The binder covers a mostly helical surface of Survivin, where a strip of leucine, phenylalanine and methionine side chains runs between charged residues. It is a 66-residue minibinder that meets this strip mainly with its first and third helices.

Target sequence: MSPPDGSSDETATFMRDLSSYQVRLRTFANWPFTGKSRCTSERMAASGLFHPSNAMEDVAQCFVCFKELEGWEPDDDPHSEHRRHSPKCPFLTAKPFEEMTAREGLEMDLVRFMNFLNWHKQQVANTVQEAARDKLLALRDQLSSHFSKRTRTKRVNRTNQSEAMSECSTYTTRSLRSTRSKR

Starting binder: FDLEAFKRELLKLIKWRLKSISDDPEKQKEFKDKVKDELTAIANAEDIDSMHDALQKEKDKIQNDN

Here is the predicted structure of the unmutated complex.
Amino acid sequence: MSPPDGSSDETATFMRDLSSYQVRLRTFANWPFTGKSRCTSERMAASGLFHPSNAMEDVAQCFVCFKELEGWEPDDDPHSEHRRHSPKCPFLTAKPFEEMTAREGLEMDLVRFMNFLNWHKQQVANTVQEAARDKLLALRDQLSSHFSKRTRTKRVNRTNQSEAMSECSTYTTRSLRSTRSKR
Amino acid sequence: FDLEAFKRELLKLIKWRLKSISDDPEKQKEFKDKVKDELTAIANAEDIDSMHDALQKEKDKIQNDN
Repeated sequence: MSPPDGSSDETATFMRDLSSYQVRLRTFANWPFTGKSRCTSERMAASGLFHPSNAMEDVAQCFVCFKELEGWEPDDDPHSEHRRHSPKCPFLTAKPFEEMTAREGLEMDLVRFMNFLNWHKQQVANTVQEAARDKLLALRDQLSSHFSKRTRTKRVNRTNQSEAMSECSTYTTRSLRSTRSKR
Repeated sequence: FDLEAFKRELLKLIKWRLKSISDDPEKQKEFKDKVKDELTAIANAEDIDSMHDALQKEKDKIQNDN
């Protein structure tokens, strides 16, 4: 129920707060598109988007349909991109929240929570799938190394290997849009 | 994922909106009674699928407004 500090959107309390334009705007505190860009923080938040993580990506996510959009470019229009990638999102046709009746707000909230639950199920499934893939790759590397050492003469250590070591990287789970502007 | 914390916040929001439907306490009570079974199902849901089903039923009742 506390407002976010601009980075996380995990709890049901944070989900409730995301219906506030100001809360969504604050999630874009480190958003890289400012000045003359069309996808400024203000226009992103006005189109129902929030920035779910300050980590390394330019990911925006809708607080109603939870579609994730990435690969933003300065002249992208947030509302147009939201509509193009999620044309059935109820936010795109809704009245301003100040004009909604309590009944309309309740309906919107129920849809939001159902969409969140579906999105969360997909994130869990993606995480399990990635962990399984990483373990299989590690095992395959181990088996390859074992066979090589068993069948070859004893090789001395090579010391001129400098860095291509961090191969296993953390993944980021999101819906990818192949139709986004890539530049 | 903390399902119990999520249920608590969701029920708070729903109760808040139910109070906003009318200033008349009689109408507030009437609507609350109408969706009482669905609110109980949300509170008792033990997994995500059961929660989704309870939310869908409440949405359907609200859309079928009498």

Structures and binding changes alike are computed rather than measured, reflecting how a model judges each variant's interface. Each candidate is compared with the parent sequence, the best design up to that point, and every swap is in the binder.

## Candidate 1: F6Y + H52Y

F6Y + H52Y leaves predicted binding about the same, so the parent sequence stands. On helix 1, Y6 keeps the target's F113, F116 and L117 but loses A12. On helix 3, Y52 rests against target M114, as histidine did. The pose shifts, accommodating both rings without evident benefit.

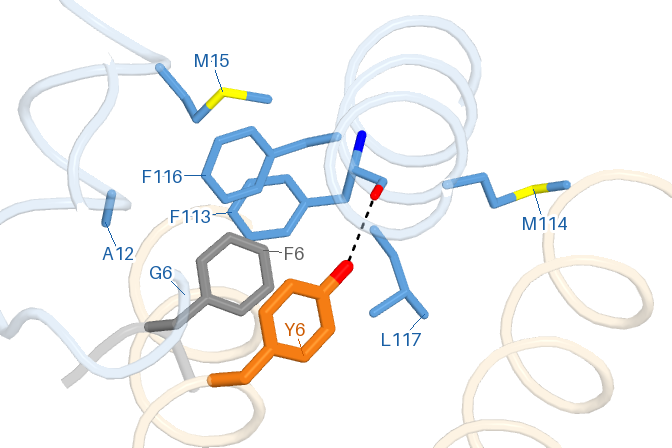
F6Y near target F113, F116 and L117, with the old side chain gray, the new one orange and target residues blue. The close-ups each come from a single predicted structure, whose polar contacts are dashed; the description keeps to bonds found in a majority of the models.

## Candidate 2: R17N + Q56V

Predicted affinity falls sharply with R17N + Q56V. Binder R17 lay against target G105 and L106 and formed a salt bridge with D109, while binder Q56 touched target M114. The variant cannot be placed reliably. Short, neutral asparagine cannot replace that bridge, a plausible cause, though neither swap is tested alone.

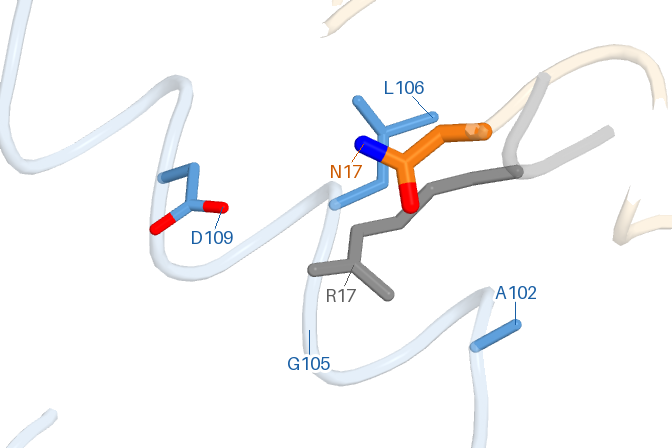
R17N with target G105, L106 and D109.

## Candidate 3: E9W

With E9W, predicted affinity holds level, and the swap is set aside. Tryptophan keeps the contact with target A12, trades glutamate's salt bridge to target R16 for packing against it, and reaches target G6. The added packing may simply offset the lost charge pair.

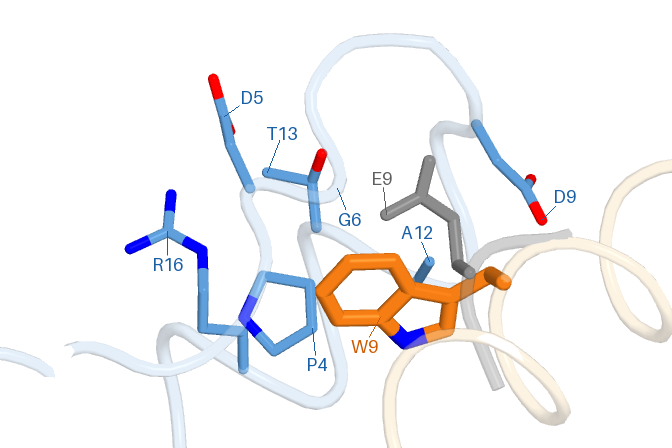
E9W among target G6, A12 and R16.

## Candidate 4: L10A

L10A greatly improves predicted binding and enters the parent sequence. Both leucine and alanine touch target F113 from helix 1, but new contacts appear elsewhere: binder F1, I14 and I21 now meet target L117, F113 and A102, respectively. The smaller side chain probably lets the helix settle around the bulky target ring.

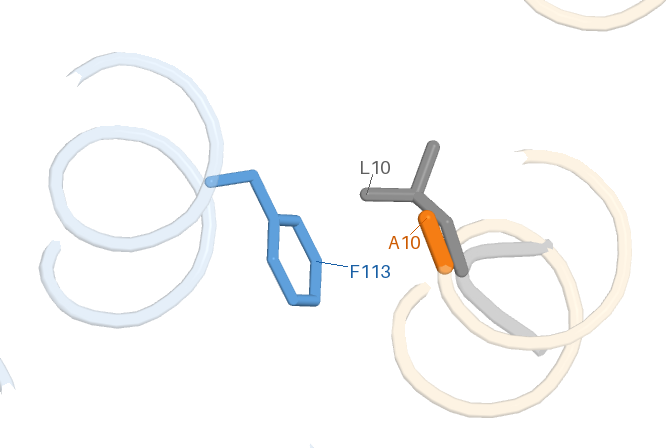
L10A beside target F113.

## Candidate 5: D49T

Predicted binding is essentially unchanged by D49T, so aspartate stays. Its salt bridge from helix 3 to target K121 gives way to a glancing threonine contact. A charge pair at the rim may contribute little because water competes for both partners.

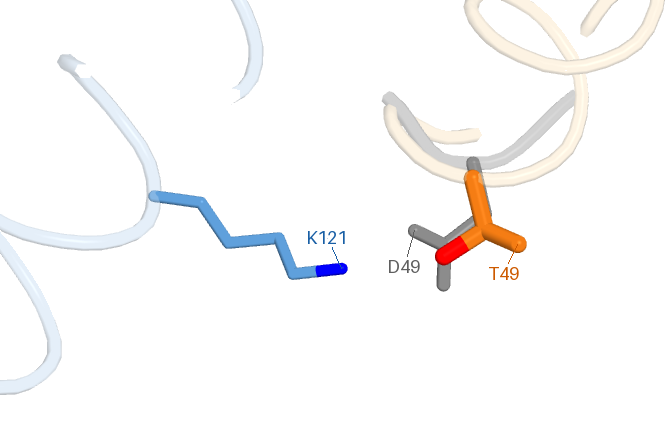
D49T beside target K121.

## Candidate 6: I62R

I62R brings a steep fall in predicted affinity. Late in helix 3, isoleucine nestled against target L106 and E107, with a backbone hydrogen bond to R103. Arginine touches only target R103, and the pose shifts. A long, charged side chain seems a poor substitute for compact hydrophobic packing here.

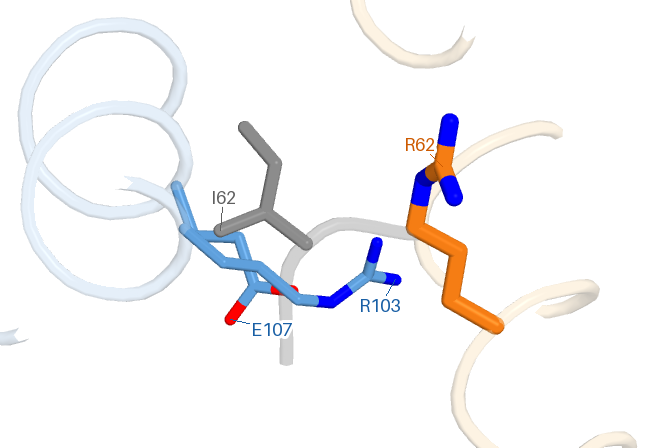
I62R near target R103 and E107, with the old binder laid onto the new pose.

## Candidate 7: F1Q

F1Q reduces predicted binding. From the binder's N-terminal loop, phenylalanine covered target F116, L117 and H120, whereas glutamine finds no lasting partner. The binder moves, and its I14 and L55 both lose target F113, suggesting that the terminal ring helps hold the helices in place.

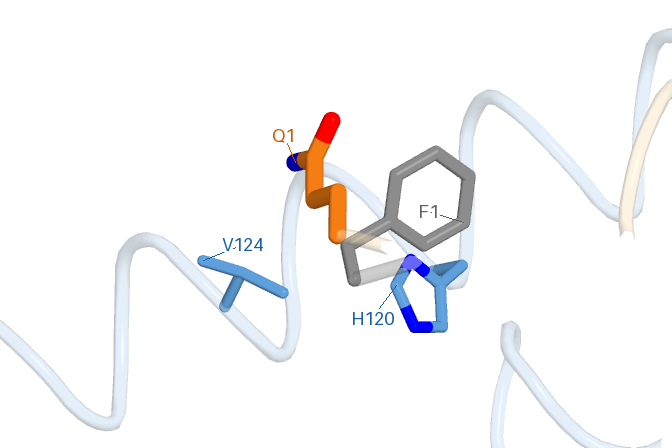
F1Q near target H120 and V124, with the old binder superimposed on the new pose.

## Candidate 8: M51W

Predicted affinity drops heavily with M51W. This helix 3 position touches target L117 before and after, so the contacts do not explain the loss. A rigid indole may fit less easily than flexible methionine.

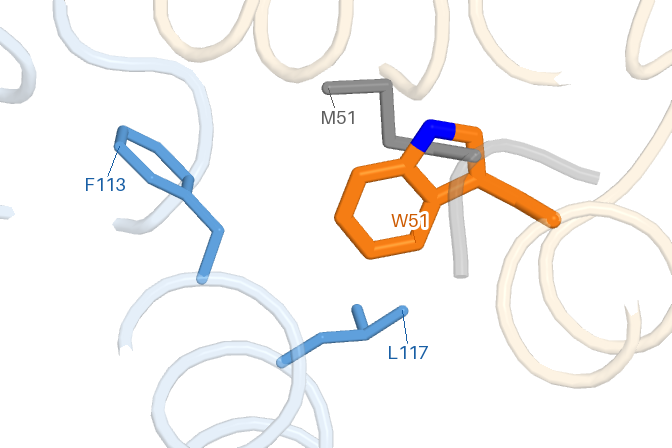
M51W with target F113 and L117.

## Candidate 9: E9F + I14K

E9F + I14K severely reduces predicted binding. Binder E9 touched target A12, and binder I14 sat among target L106, L110 and F113; the variant has no dependable placement. Burying lysine's charge in that oily patch is the likelier problem, since position 9 tolerated an aromatic earlier, but the pairing leaves this uncertain.

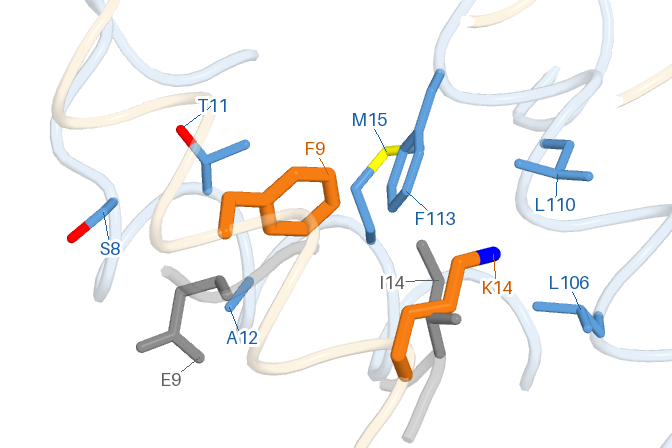
E9F + I14K with target A12, L106, L110 and F113.

## Candidate 10: F6N + F31D

With F6N + F31D, predicted affinity falls. Binder F6 contacted target M15, F113, F116 and L117. Asparagine keeps only L117 and hydrogen-bonds to the backbone of target G6. On helix 2, F31 leaned on target R103, which aspartate only grazes. Both swaps remove nonpolar surface and the pose shifts, so either could be responsible.

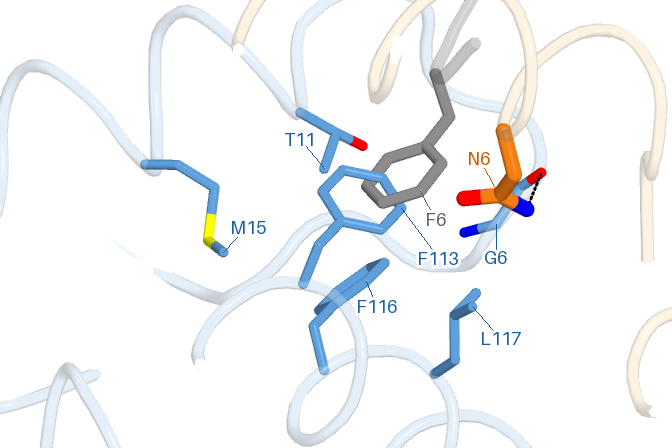
F6N among target G6, M15, F113, F116 and L117.

## Candidate 11: I62Q

Predicted binding is much reduced by I62Q. Where isoleucine engaged target R103, L106 and E107, glutamine yields no trustworthy arrangement of the complex. Since neutral glutamine and charged arginine both fare badly, the shared cause is probably the loss of isoleucine's branched, nonpolar shape.

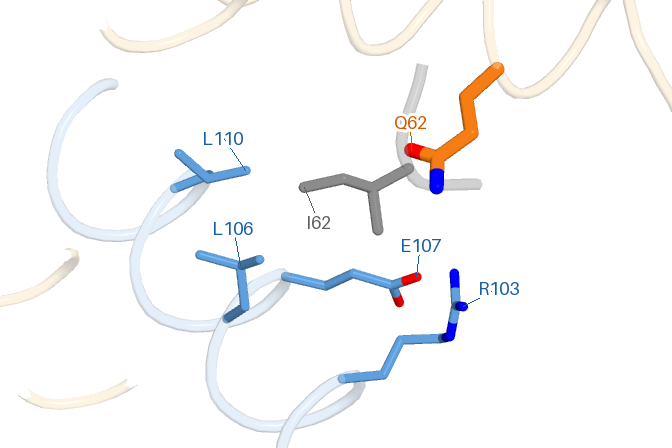
I62Q near target R103, L106, E107 and L110, with the variant laid onto the earlier design's pose.

## Candidate 12: L13R

Predicted affinity rises with L13R, which is carried forward. Arginine preserves leucine's contacts from helix 1 to target D109 and F113 and adds a salt bridge to D109. Its hydrocarbon stem and charged tip appear to suit this boundary between oily and acidic surface, despite the like charge of target R112 nearby.

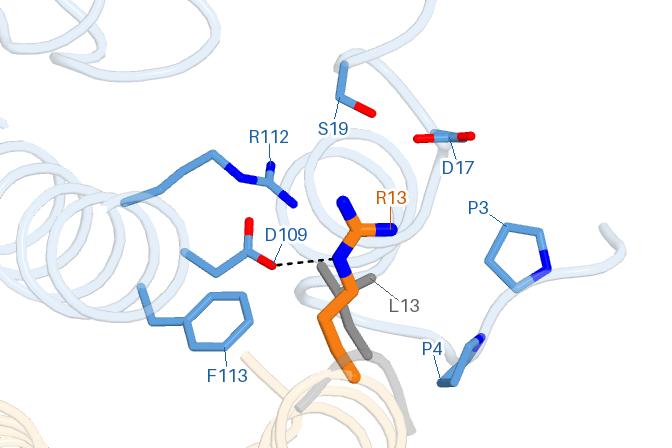
L13R with target D109, R112 and F113.

## Candidate 13: K59R

K59R makes no appreciable difference to predicted binding and is not kept. Like lysine, arginine stretches from helix 3 across target L110, V111 and M114, and it adds a salt bridge to E107. That target glutamate also gains binder Q63 but loses binder I62, so the changes may cancel.

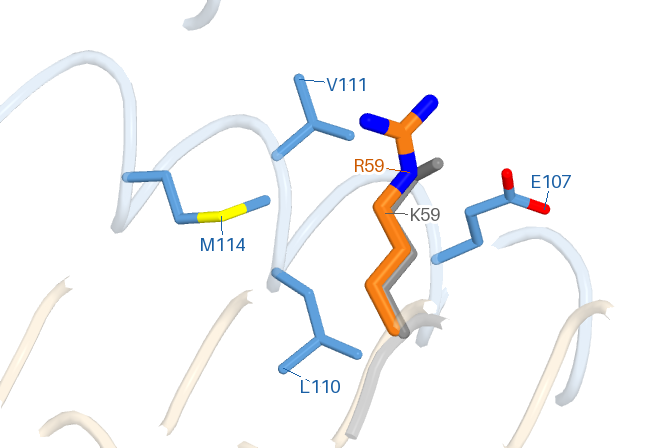
K59R with target E107, L110, V111 and M114.

## Candidate 14: F6L + S20R

F6L + S20R improves predicted binding, and both swaps join the parent sequence. Leucine retains target F113, F116 and L117 while exchanging target F14 and M15 for T11. Farther along helix 1, position 20 only brushes target A102 as either serine or arginine. The contacts change more around position 6, but neither swap can be credited alone.

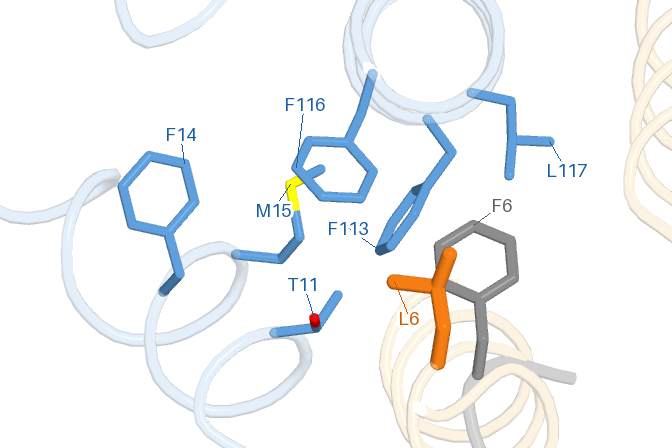
F6L among target T11, F14, M15, F113, F116 and L117.

## Candidate 15: I48W

I48W lowers predicted affinity. Early in helix 3, isoleucine touched target L117 and K121; tryptophan keeps L117 but exchanges K121 for H120. Binder A5 and E9 also lose their packing against target D9 and R16, respectively, hinting that the added bulk disturbs helix 1.

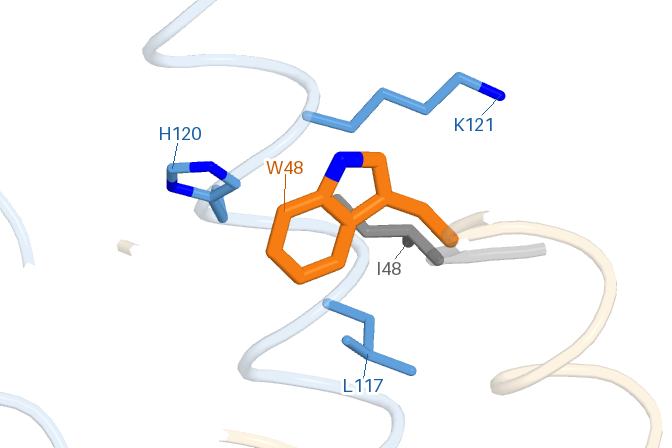
I48W with target L117, H120 and K121.

## Candidate 16: L55Y

Predicted binding is reduced with L55Y. In the middle of helix 3, tyrosine keeps leucine's partners, target F113 and M114, and adds L110 and L117. However, binder L6 loses target F113 and L117, so the larger ring seems to gain its contacts at a neighbor's expense.

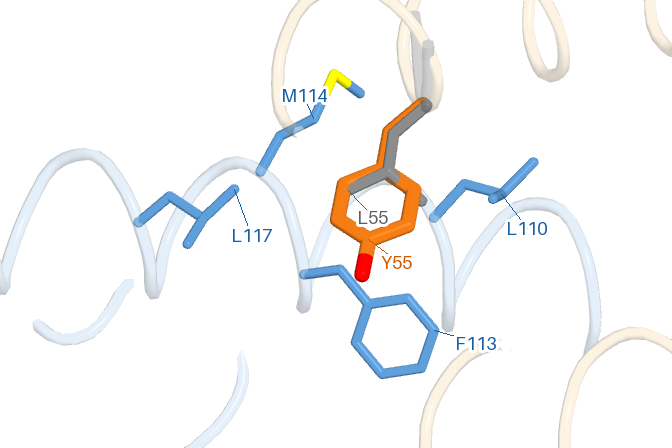
L55Y with target L110, F113, M114 and L117.

## The resulting design

The best design is candidate 14, which carries F6L + L10A + L13R + S20R. Its predicted binding is greatly improved over the start, and its interface is modelled with confidence.

Final binder: FDLEALKREALKRIKWRLKRISDDPEKQKEFKDKVKDELTAIANAEDIDSMHDALQKEKDKIQNDN

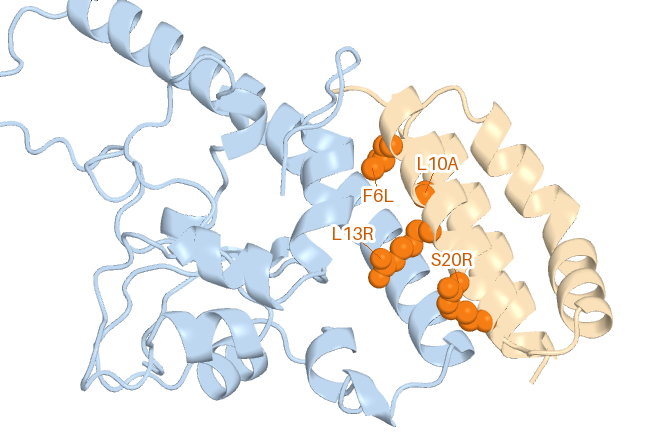
The whole final complex, with the target pale blue, the binder pale orange and side chains that differ from the start as orange spheres.

## What this target wants

The predictions favor closely fitting nonpolar side chains along the target strip of L106, L110, F113, M114, F116 and L117. On the binder, that means an aromatic at position 1, a small alanine at 10 opposite target F113, and medium-sized hydrophobic residues at 48, 51, 55 and 62. Positions 6 and 14 appear to want nonpolar residues too, though that evidence comes from paired swaps. Beside the strip, the favored design pairs binder arginines 13 and 17 with target D109, while salt bridges from positions 49 and 59 make little difference.

The predictions argue against large aromatics at binder positions 48, 51 and 55, and against polar replacements at 1 and 62, and probably at 6 and 14. On this surface, they favor a side chain that fits and leaves its neighbors in place over one that merely touches more.